# Binding a Death Domain Surface: Greasy Patches Among Charges

The target is a death domain-containing protein from the coral Acropora, and the binder is a 70-residue minibinder. The site poses a mixed chemical problem. Exposed aromatic and aliphatic side chains invite greasy contacts, but acidic and basic residues sit among them, so a binder must bury the one and pair with the other. Every structure here is a computed model and every outcome a prediction drawn from the modelled interface; nothing has been measured.

Target sequence: MAFFAQIFCKAFSPSKVSAKMTKVMDESTLNRREWAVKDLPFPVLNKICVKLNIKSEFFDDFRMVAEKLGTDRDIIEWIGQSENPTYKIFTSCHRGAKVSRLIEILHEIERPEVAKLLEDWVAEP

Starting binder sequence: QFANDRLYRQQQQYQQQHGYYGYNKMSPAEKQAYIRQTRKFQAKQQAEFDRDLKKRFGPKKAAAFRAKQQ

Structure prediction before any mutation:
């Protein structure tokens, strides 16, 4: 009995953050890194999409993100014709892609400023 | 060109109207309603995307793409 309570409290217990949190939290939501990107709150998801939808001459945008997720190049080119290709990647192509995986990809393609948006959300109290 | 672009715009309008400014201030019931509506839009968006994928690349390539997501 106490063992399960300790595990739950330990998983929940980042010390300073817990002092400011409400008591009403679902255990599955406590590990934000394991969330699917499609399930991000809209303000966070929208910021990610806006930044990655802009095509760069260095391809460090939705195109390289989709490639790292295993999307064929002809499908990436087709997705790039849409109004919001980043959103399609995570809500239609790769619905199971996790926040942790996207953070890894963003560092790999040298977009740490975008990764920070996700890291800040993950660390929120 | 993509039917789900229209659905994306509808979802953005809904989220801006109901969730963009105050998601963290929503009651639990309001959050659940927002999540249900978001999942409803996303299901429609996925269905339209899969239809468009088959139309553009054929059913064989579309099926292979989805098999990779398993």

On the target, F42, P43, I75 and W78 offer nonpolar surface. D72, D74 and E83 bring negative charge; K38, K88 and R95 bring positive charge. In the starting model, binder helices 1 and 2 cover much of this site, while helix 3 and the two chain ends add further contacts.

Each variant below is compared with the parent, the best design so far. Try to guess each answer before reading the result.

## Q15L + Y20S + L53S

In the parent, binder Q15 (helix 1) touches target F42, Y20 (loop) packs against F42 and P43, and L53 (helix 2) sits on I75 and W78.

Is predicted binding to the target enhanced by the Q15L + Y20S + L53S variant?

Result: No, it is predicted to be diminished, and the parent stays. L15 still meets F42, but S20 only grazes P43 and S53 keeps W78 alone. The pose shifts, and binder F2 loses W78 and K88. Two small, polar serines probably make poor substitutes for larger side chains on nonpolar surface.

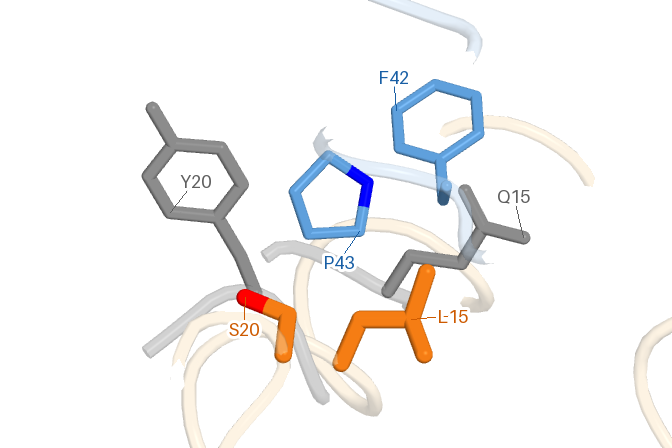
Close-up of Y20S and Q15L near target F42 and P43, with the old side chains in gray, the new ones in orange and the target's residues in blue. The close-ups each come from a single predicted structure, whose polar contacts are dashed; only those that persist from model to model count as bonds in the text.

## R9A + D52W

Binder R9 (helix 1) forms a salt bridge with target E83. D52 (helix 2) lies against W78.

Indicate whether R9A + D52W is predicted to raise, lower, or preserve binding to the target.

Result: It is predicted to lower it, by a large margin, and the parent stays. The model settles on no reliable placement, so there are no new contacts to read. Alanine cannot replace arginine's charge opposite E83, which may contribute, but the two mutations are not separated.

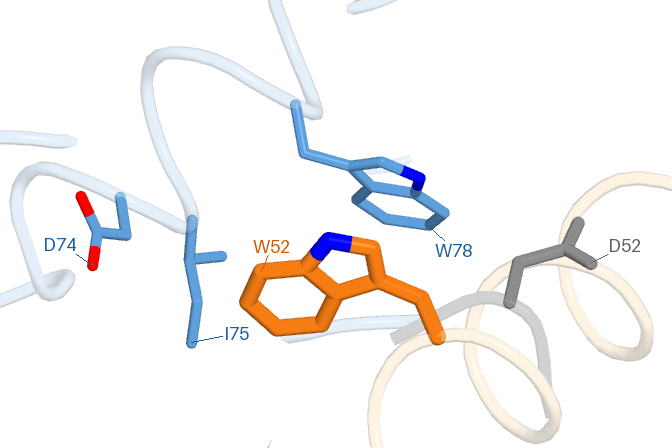
Close-up of D52W near target D74, I75 and W78.

## Q45R + R66Y + Q69V

Binder Q45 (helix 2) hydrogen-bonds to target Y87 and packs on it. R66 (helix 3) hydrogen-bonds to the backbone of S92 and C93, and Q69, near the chain end, hydrogen-bonds to H94.

Would you expect Q45R + R66Y + Q69V to damage the predicted interface between this binder and the target?

Result: Yes, binding is predicted to suffer, and the parent stays. R45 still packs on Y87 but without the hydrogen bond, Y66 finds no steady partner, and V69 merely packs on H94. K61 gains a salt bridge with D72, while the shifted pose costs F2 its contacts with W78 and K88. The likely problem is the loss of several polar links at once.

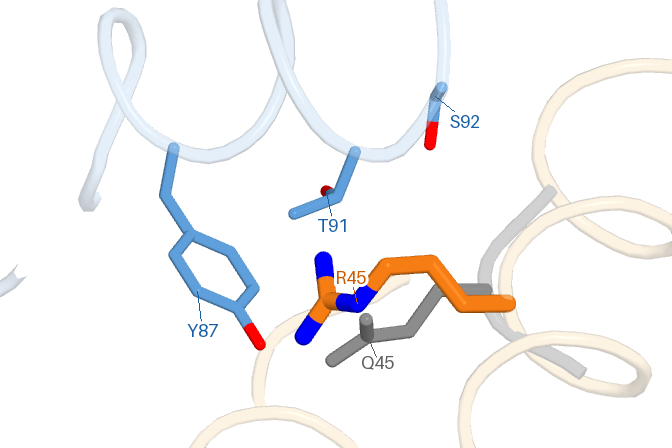
Close-up of Q45R near target Y87, T91 and S92.

## Y20R + F49I + F57K

Binder Y20 packs on target F42 and P43. F49 (helix 2) reaches W78, I79, K88, S92 and C93, and F57, further along that helix, covers D74, I75 and W78.

Is the Y20R + F49I + F57K variant worth synthesizing if the goal is tighter predicted binding?

Result: No, it is predicted to bind far worse, and the parent stays. No dependable pose emerges, so the new side chains cannot be assigned contacts. All three mutations remove an aromatic ring, and two add positive charge, a likely poor exchange on a largely nonpolar surface.

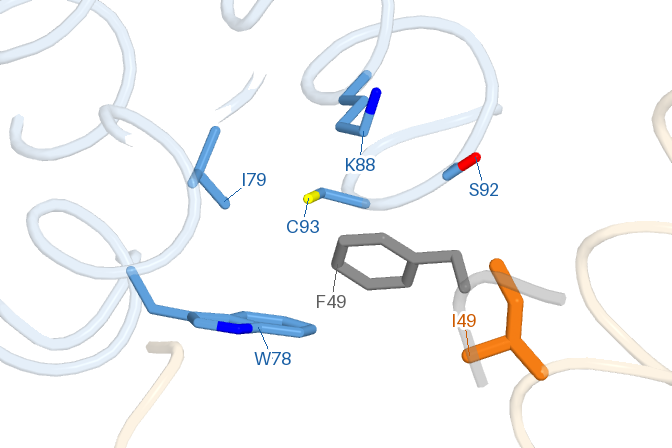
Close-up of F49I, with the variant laid onto the earlier design's pose, near target W78, I79, K88, S92 and C93.

## D5W + R9Y

Binder D5 (helix 1) forms a salt bridge with target K88. It also packs on S82 and E83 and hydrogen-bonds to the backbone of E83, despite the like charge nearby. R9 pairs with E83.

Is the D5W + R9Y variant a predicted improvement over the running best for binding the target?

Result: No, it's a predicted step backward, and the parent stays. Neither new aromatic residue holds a steady contact, the pose shifts, and F2 loses W78, S82 and K88. Tryptophan and tyrosine carry no charge to replace the two salt bridges, which probably matters here.

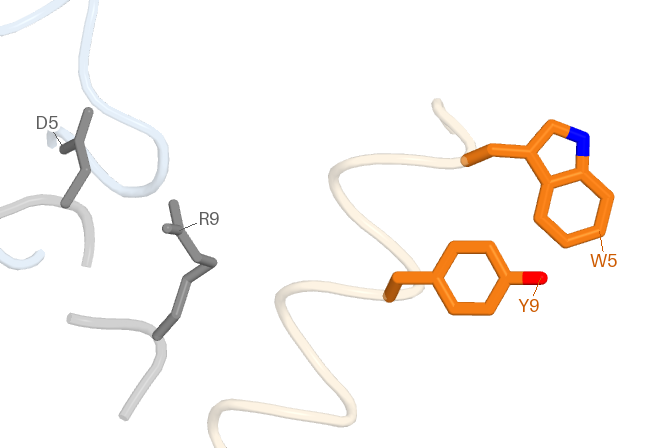
Close-up of D5W and R9Y, with the old binder laid onto the new pose; no target residue is close enough to be drawn.

## Q12Y + F57A

Binder Q12 (helix 1) touches target F42. F57 packs on D74, I75 and W78.

Is predicted binding to the target enhanced by the Q12Y + F57A variant?

Result: No, it is predicted to be greatly diminished, and the parent stays. The modelled placement is too uncertain to give new contacts. Alanine is much smaller than phenylalanine and probably leaves the I75 and W78 surface poorly covered, though Q12Y may share the blame.

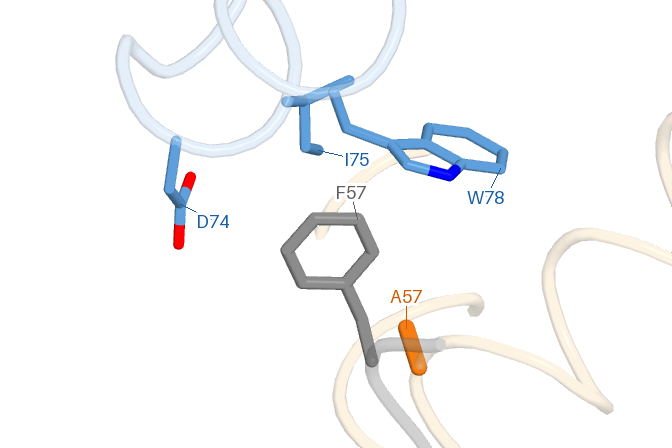
Close-up of F57A, with the variant laid onto the earlier design's pose, near target D74, I75 and W78.

## Q15I + F49V + R56Y + F65M

Binder Q15 touches target F42, F49 spans W78, I79, K88, S92 and C93, R56 (helix 2) lies on W78, and F65 (helix 3) packs on I75 and C93.

Indicate whether Q15I + F49V + R56Y + F65M is predicted to raise, lower, or preserve binding to the target.

Result: It is predicted to lower it, again by a large margin, and the parent stays. There is no trustworthy pose from which to read replacements. Valine at 49 is smaller than phenylalanine and lacks its ring, a plausible weakness, but four mutations arrive together.

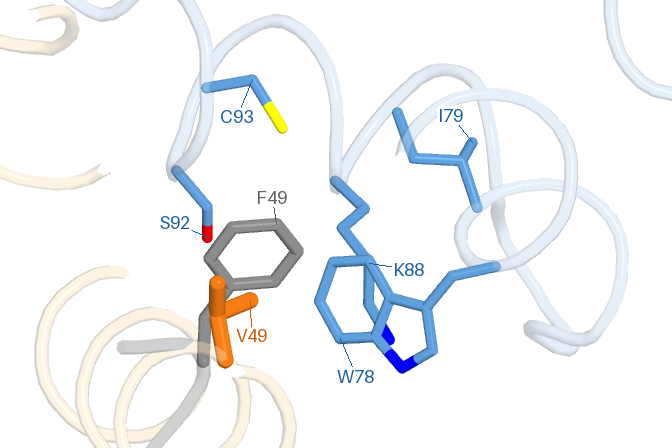
Close-up of F49V near target W78, I79, K88, S92 and C93.

## Y8F + T38Q

Binder Y8 (helix 1) hydrogen-bonds to target N84 and packs on N84 and Y87. T38, at helix 2, has no steady target contact.

Would you expect Y8F + T38Q to damage the predicted interface between this binder and the target?

Result: No, it is predicted to benefit binding. Both mutations carry forward in the new parent. F8 gives up the hydrogen bond but now packs on F42 as well as N84 and Y87. Q38 hydrogen-bonds to the backbone of K38 and L40, and neighboring Q11 gains contact with F42. A nonpolar ring near F42 and a polar side chain near exposed backbone both seem well matched.

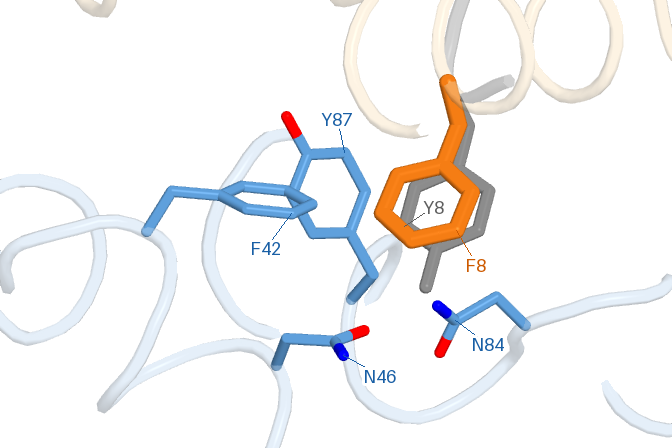
Close-up of Y8F, with the old binder laid onto the new pose, near target F42, N46, N84 and Y87.

## G22D + R56H

Binder G22 sits in the loop between helices 1 and 2, without a steady target contact. R56 packs on target W78.

Is the G22D + R56H variant worth synthesizing if the goal is tighter predicted binding?

Result: Yes, it is likely worth it, with a plain predicted gain. Both mutations join the parent. D22 still touches nothing steadily, and H56 stays on W78. Nearby N24 gains hydrogen bonds to target R32 and E124, while R9 no longer packs on E83 and R66 loses its bond to the C93 backbone. These mixed changes do not fully explain the gain.

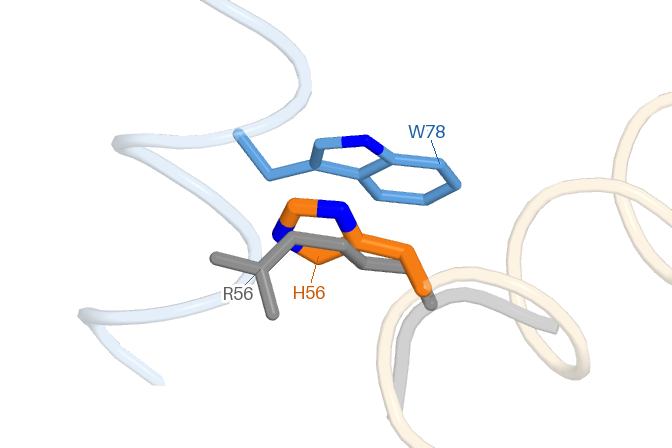
Close-up of R56H near target W78.

## D5R + D52M

Binder D5 still pairs with target K88, packs on E83 and hydrogen-bonds to its backbone. D52 lies against W78.

Is the D5R + D52M variant a predicted improvement over the running best for binding the target?

Result: No, it's a large predicted step backward, and the parent stays. M52 remains on W78, but R5 has no steady contact and F2 loses W78, S82 and K88. Reversing the charge at position 5 removes the attraction to K88 and probably replaces it with repulsion.

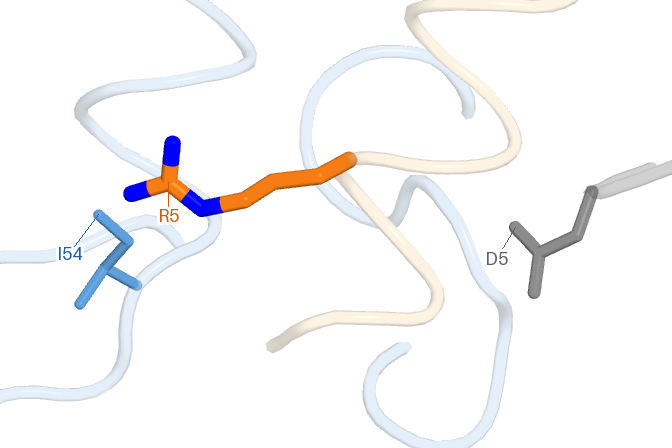
Close-up of D5R, with the old binder laid onto the new pose, near target I54.

## Q12A + K61R + F65L + Q69M

Binder Q12 touches target F42. K61 (helix 3) forms salt bridges with D72 and D74 and packs on I75. F65 now rests on C93 alone, and Q69 hydrogen-bonds to the backbone of S92 while packing on C93.

Is predicted binding to the target enhanced by the Q12A + K61R + F65L + Q69M variant?

Result: Yes, it is predicted to be enhanced, and all four mutations carry forward. A12 still meets F42, and R61 keeps both salt bridges. L65 moves to D72 and I75, while M69 keeps C93 without the hydrogen bond. L53 loses I75. Keeping positive charge opposite two aspartates probably helps, but the gain belongs to the group.

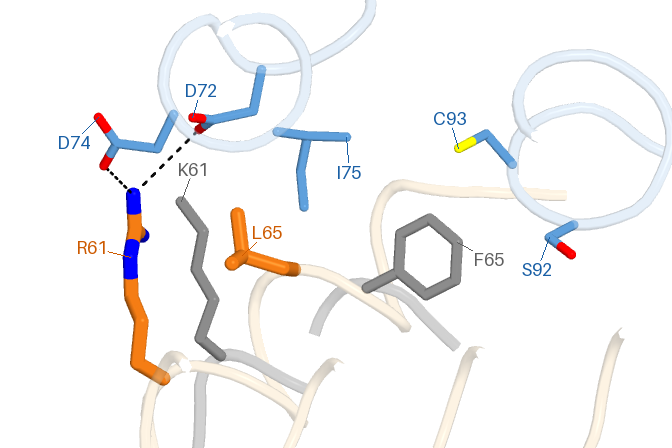
Close-up of K61R and F65L near target D72, D74, I75, S92 and C93.

## F2R + Y23L

Binder F2, near the start of the chain, packs on target W78, S82 and K88. Y23 (loop) packs on W35 and P41.

Indicate whether F2R + Y23L is predicted to raise, lower, or preserve binding to the target.

Result: It is predicted to lower it greatly, and the parent stays. Neither replacement keeps a steady contact. Hydrogen bonds also vanish from N24 to E124, from Y34 to the F42 backbone and from Q38 to the K38 backbone. Arginine at position 2 probably fares poorly because it swaps a nonpolar ring for a positive charge near K88.

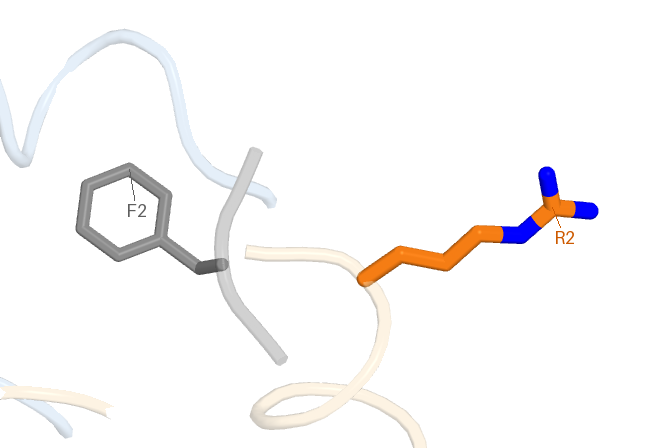
Close-up of F2R, with the old binder laid onto the new pose; no target residue is close enough to be drawn.

## F8L + Y34F + F57Y

Binder F8 packs on target F42 and Y87, Y34 (helix 2) hydrogen-bonds to the F42 backbone, and F57 covers D74, I75 and W78.

Would you expect F8L + Y34F + F57Y to damage the predicted interface between this binder and the target?

Result: Yes, binding is predicted to suffer badly, and the parent stays. L8 merely brushes V50. F34 packs on F42 but cannot make the side-chain hydrogen bond, and Y57 keeps I75 and W78 but not D74. The pose shifts: Y23, F41 and R66 pick up contacts, yet F2 loses all of its own. Leucine lacks the ring that met F42 and Y87, a likely part of the loss.

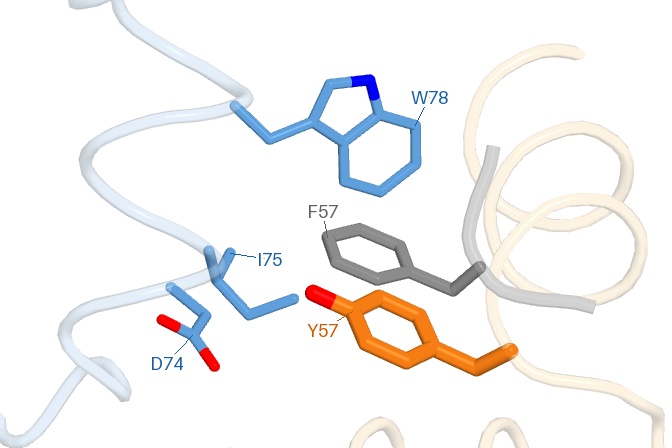
Close-up of F57Y near target D74, I75 and W78.

## D5T + Q11E + F49W + H56Q

Binder D5 pairs with target K88 and contacts E83. Q11 (helix 1) packs on F42 and hydrogen-bonds to Y87, F49 reaches W78, I79, K88, S92 and C93, and H56 lies on W78.

Is the D5T + Q11E + F49W + H56Q variant worth synthesizing if the goal is tighter predicted binding?

Result: No, it is predicted to bind far worse, and the parent stays. T5 keeps only packing on E83, E11 loses its hydrogen bond, W49 loses K88, and Q56 stays on W78. Y34 gains a bond to the L40 backbone, but F2 again loses its contacts. Uncharged threonine cannot preserve the salt bridge to K88, one likely cost.

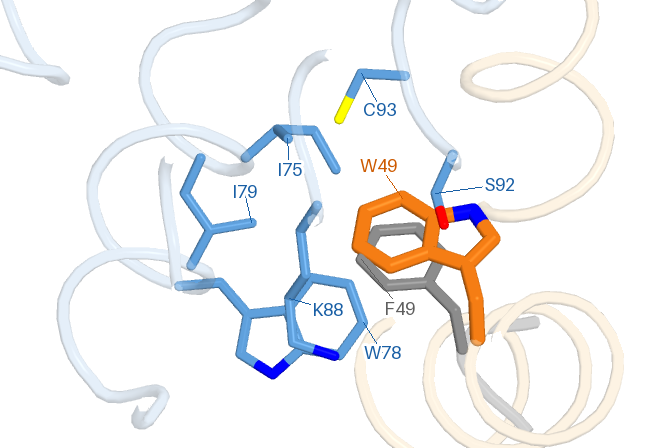
Close-up of F49W near target I75, W78, I79, K88, S92 and C93.

## Q15V + Y34H + Q70N

Binder Q15 touches target F42, Y34 hydrogen-bonds to the F42 backbone, and Q70, the last residue, shares a backbone-to-backbone hydrogen bond with C93.

Is the Q15V + Y34H + Q70N variant a predicted improvement over the running best for binding the target?

Result: Yes, a predicted improvement, and all three mutations enter the parent. V15 stays on F42. H34 keeps its hydrogen bond and adds packing on F42, while Q38 gains a bond to that residue's backbone. N70 keeps its link to C93, packs on H94 and makes a backbone hydrogen bond to R95. The fuller set of contacts around F42 and the chain end probably helps.

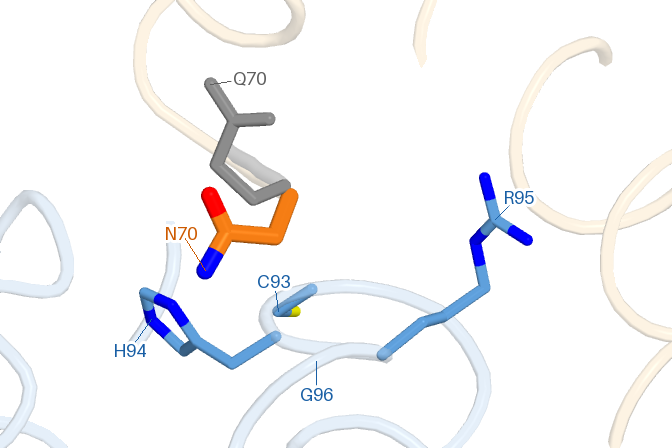
Close-up of Q70N near target C93, H94, R95 and G96.

## F2N + Q38R + M69Y

Binder F2 packs on target W78, S82 and K88. Q38 hydrogen-bonds to the backbone of K38, L40 and F42, and M69 packs on I75 and C93.

Is predicted binding to the target enhanced by the F2N + Q38R + M69Y variant?

Result: No, it is predicted to be greatly diminished, and the parent stays. R38 keeps two backbone bonds and touches D39 and F42; Y69 even adds T71, H94 and the D72 backbone. But N2 has no steady contact, the pose shifts, and D5 loses E83 and K88. Small, polar asparagine is probably a poor stand-in for phenylalanine beside W78.

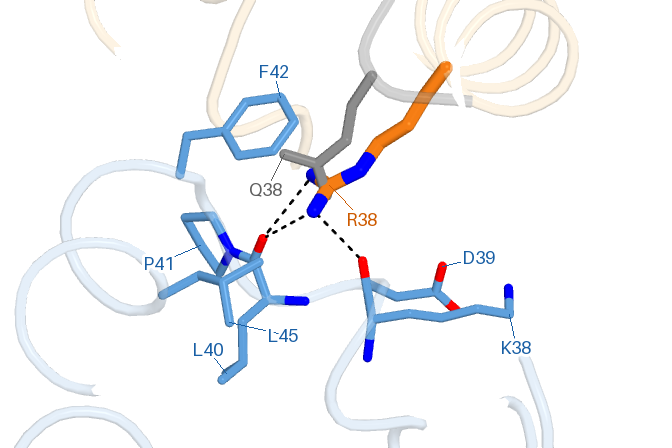
Close-up of Q38R near target K38, D39, L40, P41, F42 and L45.

## F2M + Q42S + R61Q + M69E

Binder F2 packs on target W78, S82 and K88. Q42 (helix 2) hydrogen-bonds to the K38 backbone and packs on T91, R61 pairs with D72 and D74, and M69 rests on I75 and C93.

Indicate whether F2M + Q42S + R61Q + M69E is predicted to raise, lower, or preserve binding to the target.

Result: It is predicted to lower it by a large margin, and the parent stays. M2 keeps W78 and K88, and S42 switches to R95. Q61 only skims D74, E69 has slight contact with S92 and C93, and N70 loses its C93 and H94 contacts. Neutral glutamine cannot form R61's salt bridges, a likely contributor.

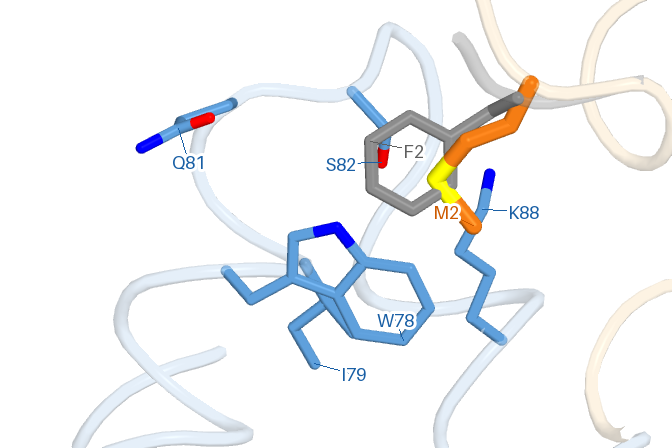
Close-up of F2M near target W78, I79, Q81, S82 and K88.

## N4S + Q45H + R66K

Binder N4 (helix 1) packs on target K88. Q45 hydrogen-bonds to Y87 and packs on it, while R66 hydrogen-bonds to the S92 backbone.

Would you expect N4S + Q45H + R66K to damage the predicted interface between this binder and the target?

Result: No, binding is predicted to hold at about the same level. With no gain, the parent stays. S4 has little contact with K88, H45 packs on Y87 and K88 without the hydrogen bond, and K66 loses its steady partner. F2 adds Q81, while Q46 trades R95 for S92. These gains and losses may roughly offset one another.

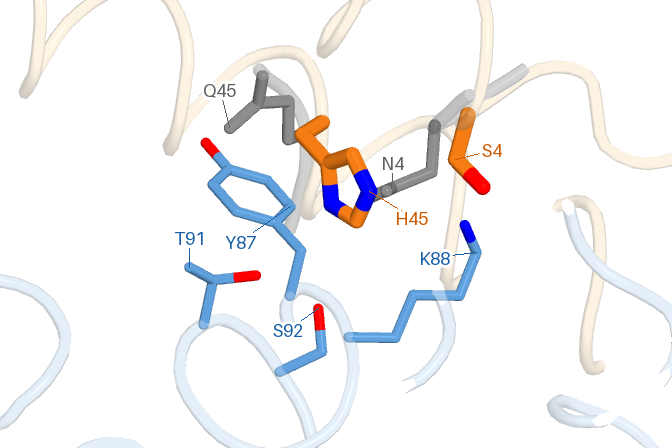
Close-up of Q45H and N4S near target Y87, K88, T91 and S92.

## F2M + Q11L + H34Y + L65M

Binder F2 packs on target W78, S82 and K88. Q11 packs on F42 and hydrogen-bonds to Y87, H34 both packs on F42 and bonds to its backbone, and L65 packs on D72 and I75.

Is the F2M + Q11L + H34Y + L65M variant worth synthesizing if the goal is tighter predicted binding?

Result: No, it is predicted to bind worse, and the parent stays. M2 meets W78, I79 and K88; Y34 and M65 keep their predecessors' contacts. L11 stays on F42 but loses the bond to Y87, as does Q45. Leucine's nonpolar side chain cannot make that bond, which may account for part of the decline.

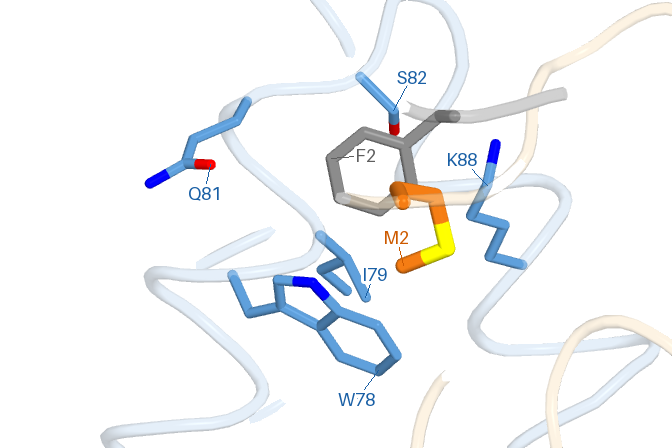
Close-up of F2M near target W78, I79, Q81, S82 and K88.

## The best design

The overall best is the parent that emerged from Q15V + Y34H + Q70N. It also carries Y8F, T38Q, G22D, R56H, Q12A, K61R, F65L and Q69M, and is predicted to bind far better than the starting design.

Final binder sequence: QFANDRLFRQQAQYVQQHGYYDYNKMSPAEKQAHIRQQRKFQAKQQAEFDRDLKKHFGPKRAAALRAKMN

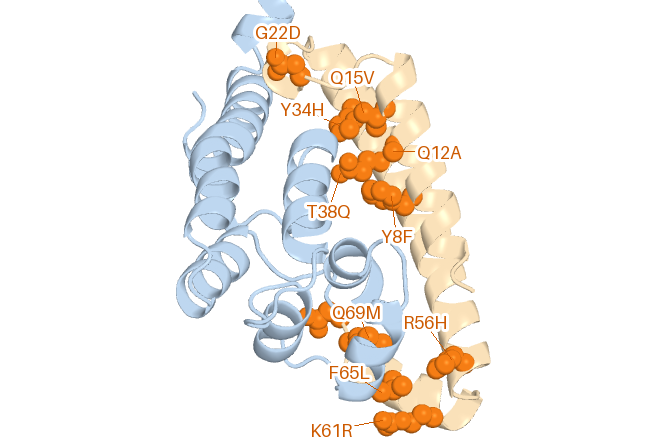
The whole final complex, with the target in pale blue, the binder in pale orange and the side chains that differ from the start as orange spheres.

## What this target wants from a binder

These lessons describe what the predictions favor. Every variant combines mutations, so none proves the effect of a single residue.

Around target W78 and I75, the predictions favor large aromatic side chains at binder positions 2, 49 and 57. Every replacement tried there belongs to a losing variant, including methionine at 2, tryptophan at 49 and tyrosine at 57. Small or charged substitutes look especially risky.

Around F42, phenylalanine at position 8 and small nonpolar residues at 12 and 15 appear in improved designs. Nonpolar character alone is not enough, since leucine or isoleucine at 15 appears in losing groups. Glutamine at 38 and histidine at 34 suit the nearby backbone.

Charge should match its partner. Keep aspartate at 5 for K88, arginine at 9 for E83, and arginine at 61 for D72 and D74. Avoid neutral or reversed replacements there.

Near the chain end, methionine at 69 and asparagine at 70 accompany gains. Tyrosine at 69 makes more contacts yet sits in a much weaker variant: added contacts cannot be judged apart from what the rest of the interface loses.